The target is a bacterial periplasmic molybdate-binding protein, part of a molybdate ABC transporter: MFARSLLSACLLVMAGALHAAEAQVAVAANFAEPVKAIAALLQKTTGHTLKITVGSTGRLYAQIRNGAPFDVLLSADTHAPAQLEADGLAQPGSRFTYAAGKLVLWSADATQVDSQGAVLKHGGFRKLAIANPKTAPYGAASIEVIDKLGLTAALKPRLVQGESIGQTYNFAFTGNAEIAFVAMSQVLEGGRLKSGSVWVVPQHLYAPIRQDAVLLKSGATNEAAQALMQLLKSPDVKSLIRSHGYDL

The starting design is a minibinder of 63 residues: MVEIVDIDETPEQRIINEGVELWYALVFPERNDVELDDEDRRAIRRGMRRLRRYLRRRQEAAQ

Modelled complex:
């Protein structure tokens, strides 16, 4: 009698102590650095962990549509989360905007890009890297900027295309392209430009890049996914996101 | 502590996902100046047919 009761109580306590969960999170590549910091904060405050897959929003959307078991999508647009909600693949009402992204022109060379982006008009580079405009919202924004500046014909033969904004940044970092359109979050460290040179693209040259989060169907029963969705709304995480070069 | 990975796809998944990605681009026309040509439209049809077949096979295999 007593031994069985003690064993049952010990098992309940042990089960409670092992309640940490893991969420599978699809993350638009522009948000790779912020989500590392958020994952660390989530683990510190809740014990929950994240398994993070990065890619362009369109490619992550396709993964989810073909049955990949993601619990949360952190999109680089509003459309993928809205479509997933409409198609019954997400928890109704869970979608919200977690960030507004900023586009920059960047070079690893400290003198290549001035504060007006003059290099785009004057030349002095062989290749300009952009993310795939069909699948990456930052790539679509890059094309929008090029068109608004009247540079489409001049720049088209000099474009190199990354599959995501992450690969696009790497092209410029490794010297495969002298300049690239990338996310502001990729070029900051501690709120400052970490290296190279940058032009912060004026907002009137492209439509706002609103980034929505959505809790996917499997995430509705995942405690780590639910905790992540709440943490993204907290003042501490909002401040962290802003420090990475986002609006809110 | 946190592991970040890139997307990994089989050749069949690549065909499906190309179609879905291009179809998704159609629902975002006010944000991009990217035009879809006839090859893109063929890829959409191919990908969507294969997606339906793939999901059906998965459902049957789960029986």

At the start, a short binder strand pairs with the target backbone at Ile52 and Val54. The binder's first helix lies against the target helix bearing Arg59, Tyr61 and Ala62, while its second reaches target Asn66 and Lys134. No experiment stands behind the structures or outcomes described here; all are computed predictions.

## Mutant 1: position 20

We begin with threonine in place of Val20, a first-helix residue resting against target Tyr61, Ala62 and Arg65. The mutant ranks lower, so the starting design remains the running best. No reliable pose emerges. Trading a methyl for a hydroxyl may weaken nonpolar packing, at least in this version of the binder.

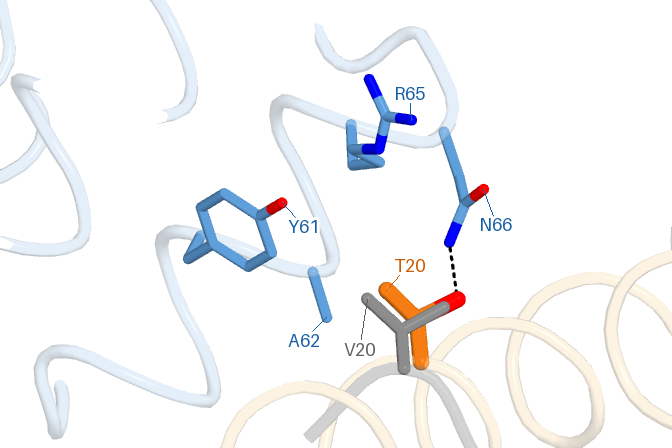
Threonine (orange) in place of binder Val20 (gray), with target Tyr61, Ala62, Arg65 and Asn66 (blue). Dashes in these pictures mark polar contacts in a single prediction; the text goes by what most predictions agree on, which may be fewer bonds.

## Mutant 2: position 21

Next comes aspartate in place of Glu21, which forms a salt bridge with target Arg59 and touches target Thr135. The predicted effect is positive, and this becomes the running best. Asp21 keeps both partners while the pose shifts, bringing binder Asn17 and Val20 against target Arg59. The shorter acid may draw the helix closer.

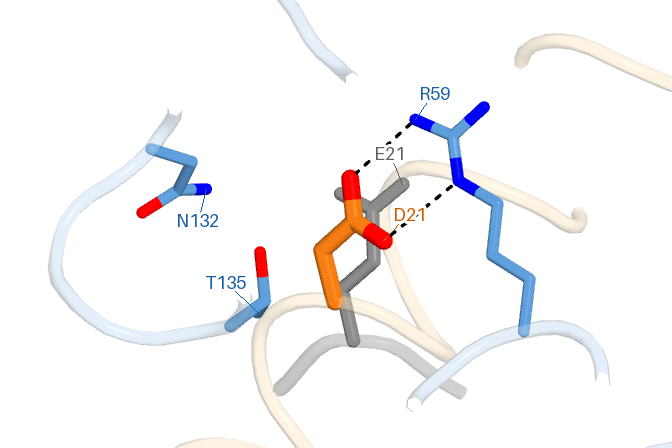
Aspartate in place of binder Glu21, the old binder overlaid on the new pose, with target Arg59, Asn132 and Thr135.

## Mutant 3: position 24

This mutant has arginine in place of Tyr24, which contacts target Gly58, Tyr61 and Thr135 and hydrogen-bonds to target Asp77. It is far inferior by the score and is dropped. Its placement is uncertain, but a flexible, charged chain is probably a poor substitute for a flat ring here.

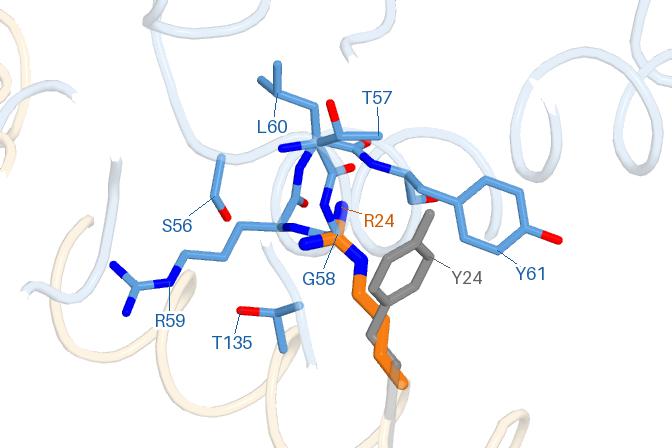
Arginine in place of binder Tyr24, overlaid on the earlier pose, with target Gly58, Tyr61 and Thr135.

## Mutant 4: position 25

Consider glycine in place of Ala25, a first-helix residue touching target Lys134. The rank is essentially unchanged, and alanine stays. Gly25 makes no lasting contact, while binder Tyr24 picks up target Lys134 and loses its hydrogen bond to target Asp77. These gains and losses may cancel.

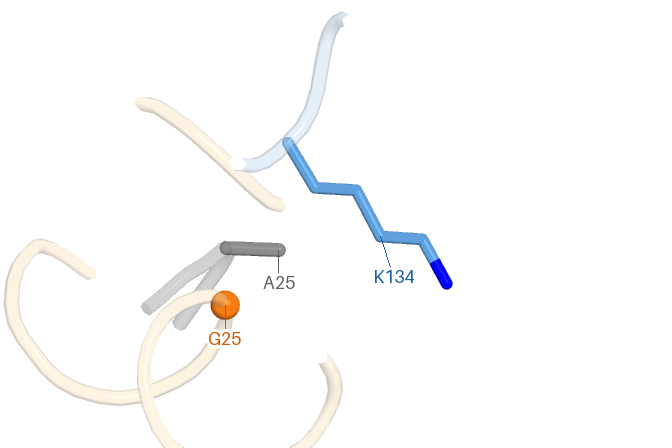
Glycine in place of binder Ala25, with target Lys134.

## Mutant 5: position 20

Here we have histidine in place of Val20, which now sits against target Arg59 and Ala62. The mutant ranks far lower than the running best and has no dependable pose. The imidazole ring is likely too bulky for a spot where the helices meet.

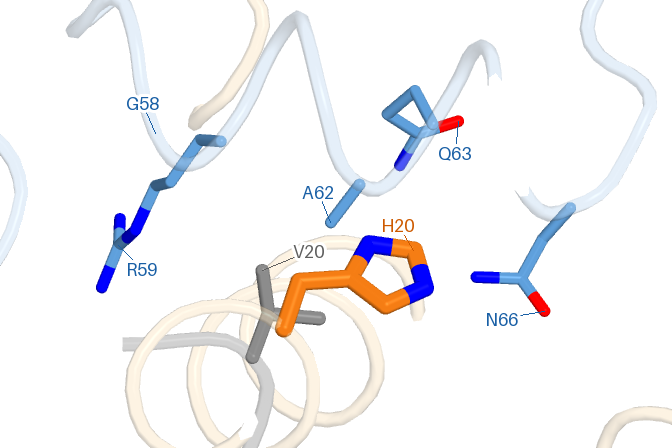
Histidine in place of binder Val20, with target Arg59, Ala62 and Gln63.

## Mutant 6: positions 21 and 55

Two swaps come together: lysine in place of Asp21 and arginine in place of Leu55. The aspartate pairs with target Arg59 and touches target Thr135; the leucine, on the second helix, meets target Gln63 and Asn66. The predicted effect is strongly negative, and neither is kept. The complex cannot be modelled with confidence. Repulsion between the lysine and target Arg59 is plausible, but either swap could be responsible.

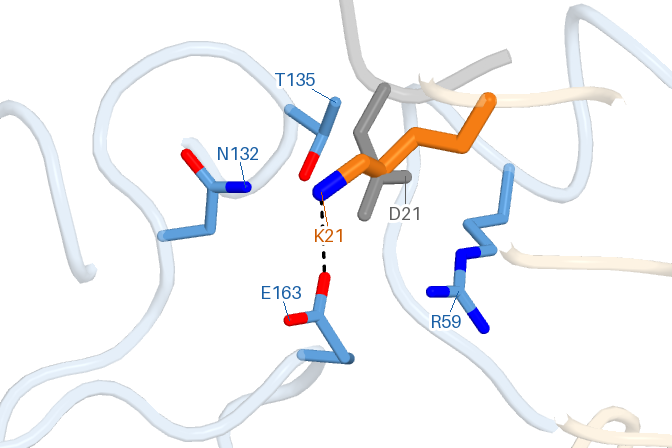
Lysine in place of binder Asp21, with target Arg59, Asn132, Thr135 and Glu163.

## Mutant 7: positions 7 and 20

This mutant combines glutamine in place of Ile7 with threonine in place of Val20. The isoleucine, in the loop after the strand, only grazes target Gln63; the valine contacts target Arg59 and Ala62. The pair is far superior by the score, and both swaps enter the running best.

Gln7 hydrogen-bonds to target Arg59, Gln63 and the backbone of Val54, while Thr20 keeps valine's partners. Target Arg59 gains binder Gln13 and Ile16 but loses its salt bridges to binder Glu9 and Asp21. The new polar network may explain the gain. Threonine alone ranks lower in mutant 1, but that binder lacks Asp21, so neither swap is isolated here.

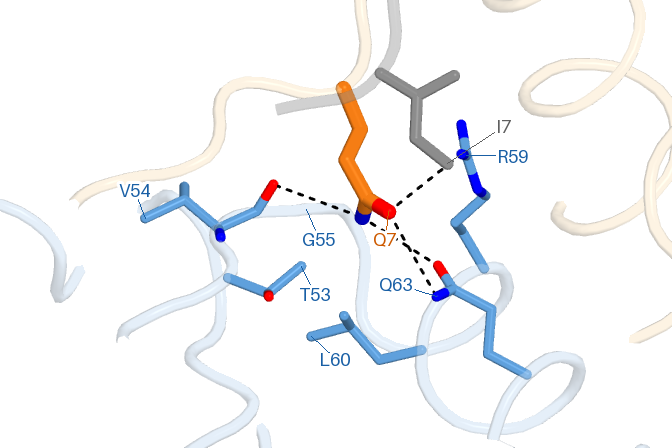
Glutamine in place of binder Ile7, with target Thr53, Val54, Arg59 and Gln63.

## Mutant 8: position 52

On the second helix, take leucine in place of Arg52, which leans on target Asn66. The mutant ranks far lower, so arginine stays. No trustworthy pose is available to explain why, though leucine may be ill suited to this polar neighbour.

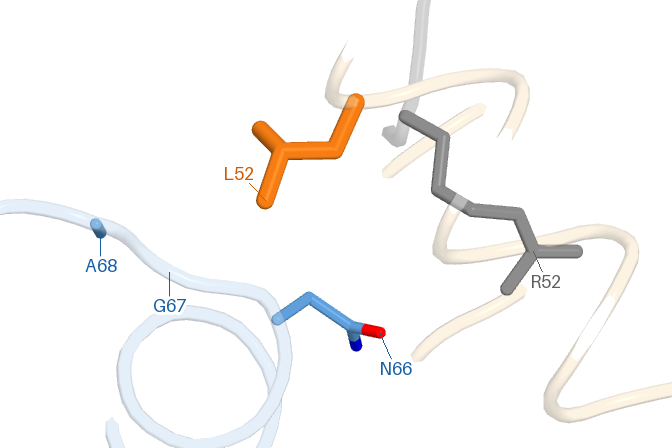
Leucine in place of binder Arg52, with target Asn66, Gly67 and Ala68.

## Mutant 9: position 24

Phenylalanine in place of Tyr24 removes just a hydroxyl. The tyrosine lies among target Thr57, Gly58, Tyr61, Asp77 and Ala80, hydrogen-bonding to Asp77 and the Ala80 backbone. By the score, the mutant is far inferior to the running best.

The ring keeps most of its packing, but the hydrogen bonds vanish and binder Gln7 also loses contacts. The hydroxyl probably helps position the binder. The bond to target Asp77 may not be the whole story, since mutant 4 loses it without penalty.

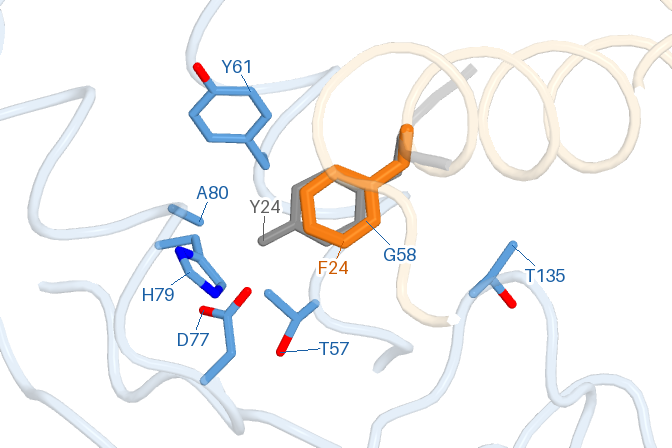
Phenylalanine in place of binder Tyr24, with target Thr57, Gly58, Tyr61, Asp77 and Ala80.

## Mutant 10: position 13

Now take aspartate in place of Gln13, which hydrogen-bonds to target Arg59 from the first helix. This mutant ranks higher and becomes the running best. Asp13 forms a salt bridge with that arginine, and binder Gln7 now bonds to the target Val54 backbone through its own backbone. Charge complementarity is the likely benefit.

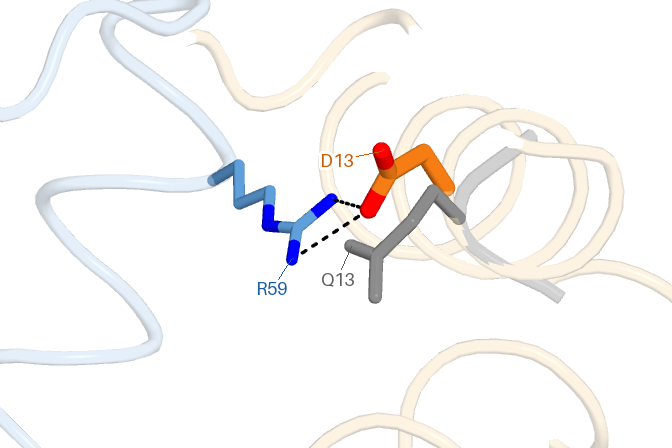
Aspartate in place of binder Gln13, with target Arg59.

## Mutant 11: position 4

The strand receives valine in place of Ile4, which touches target Lys36. The predicted effect is about neutral, and isoleucine is retained. Val4 keeps that contact and adds target Ile52. Both side chains are beta-branched and presumably serve the strand similarly.

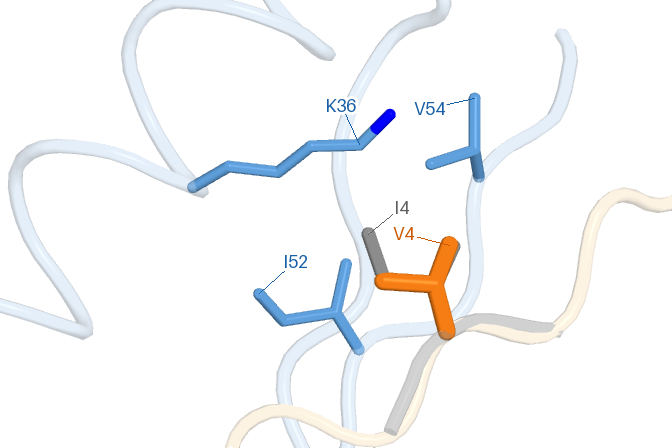
Valine in place of binder Ile4, with target Lys36, Ile52 and Val54.

## Mutant 12: position 48

This swap puts phenylalanine in place of Met48, which reaches target Ala62 from the second helix. It ranks far lower and is discarded. The binder finds no convincing position, perhaps because a rigid ring cannot fit where methionine bends.

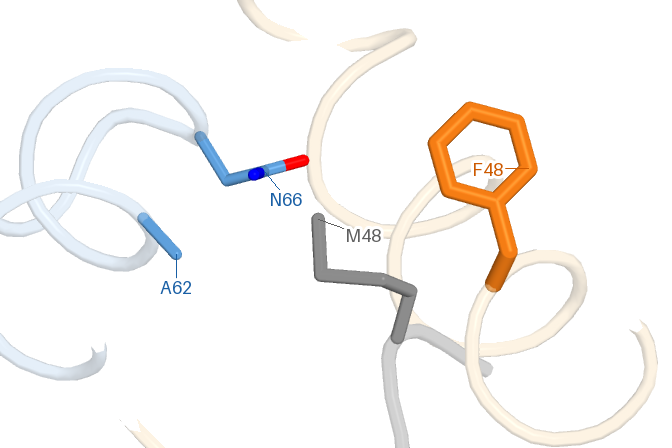
Phenylalanine in place of binder Met48, overlaid on the earlier pose, with target Ala62 and Asn66.

## Mutant 13: position 16

The first helix receives tyrosine in place of Ile16, which lies along target Arg59. The predicted effect is large and negative, leaving the running best unchanged. With the pose uncertain, we can only suspect that the larger side chain crowds the arginine and its partners.

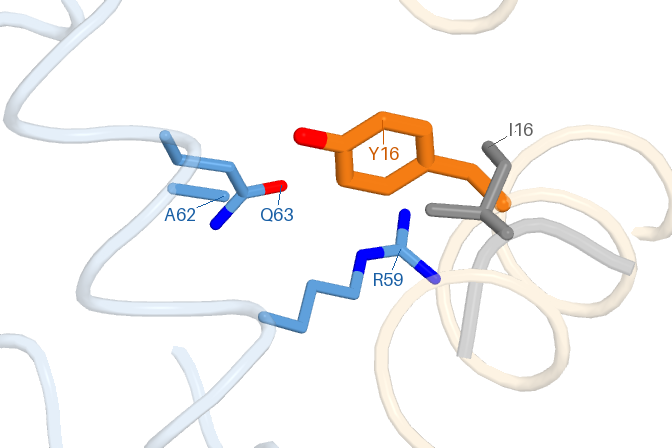
Tyrosine in place of binder Ile16, overlaid on the earlier pose, with target Arg59, Ala62 and Gln63.

## Mutant 14: positions 3 and 17

Serine in place of Glu3 accompanies histidine in place of Asn17. The glutamate pairs its backbone with target Ile52, touches target Lys51 and lies near the like-charged target Glu22. The asparagine hydrogen-bonds to target Arg59. Together the swaps are far inferior by the score, and both are dropped.

Ser3 holds no stable contact, His17 merely brushes target Arg59, and binder Gln7 loses its backbone hydrogen bonds. Both the strand pairing and the arginine network appear disturbed, and we cannot divide the blame.

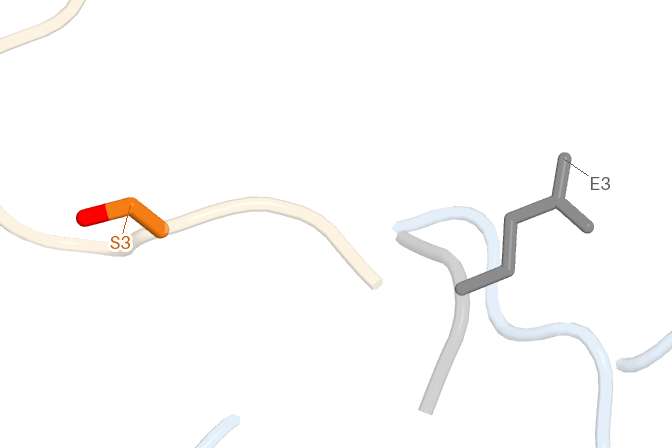
Serine in place of binder Glu3, the old binder overlaid on the new pose, with no target residue near enough to draw.

## Mutant 15: position 51

Consider phenylalanine in place of Leu51, a second-helix residue against target Ala62 and Gln63. The mutant ranks far lower, and leucine stays. Phe51 keeps those partners, but binder Met48 loses target Ala62, binder Leu55 loses target Gln63, and binder Gln7 loses a hydrogen bond to target Arg59. The ring may push its neighbours away from the surface.

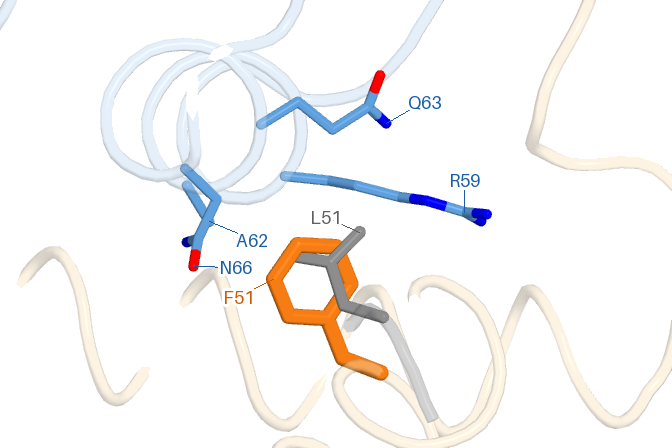
Phenylalanine in place of binder Leu51, with target Arg59, Ala62, Gln63 and Asn66.

## What the target wants

The overall best is mutant 10, carrying Gln7, Asp13, Thr20 and Asp21: MVEIVDQDETPEDRIINEGTDLWYALVFPERNDVELDDEDRRAIRRGMRRLRRYLRRRQEAAQ

It ranks far higher than the start, and its interface is predicted with confidence.

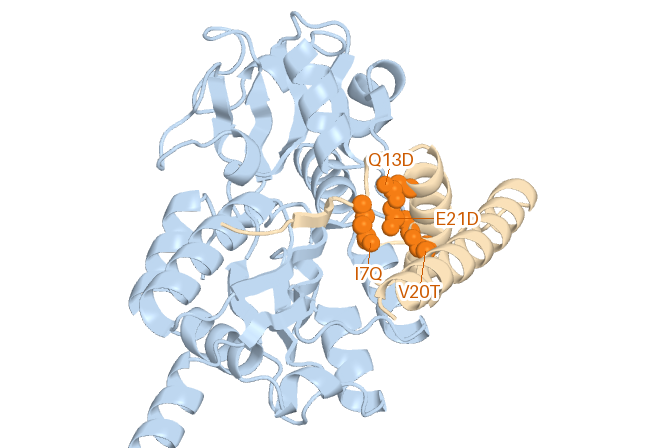
The final complex, target pale blue and binder pale orange, with side chains that differ from the start as orange spheres.

The predictions favor surrounding target Arg59 with polar partners: binder Gln7 and Asn17 for hydrogen bonds, and Asp13 for a salt bridge. Compact, branched side chains at binder positions 16 and 20 pack alongside, although threonine at 20 is supported only together with Gln7. Binder position 21 favors a short acid, which ends up hydrogen-bonded to target Ser56.

On one side, the favored design pairs the backbone of binder residues 3, 5 and 7 with the target strand, and either isoleucine or valine serves at position 4. On the other, binder position 24 calls for tyrosine, with its ring against target Tyr61 and its hydroxyl near target Asp77 and Ala80. Along the binder's second helix, the predictions favor keeping aliphatic Met48 and Leu51 over target Ala62, as well as binder Arg52.

They argue against rings at binder positions 16, 20, 48 and 51, against removing the Tyr24 hydroxyl and, less certainly, against a positive charge at position 21.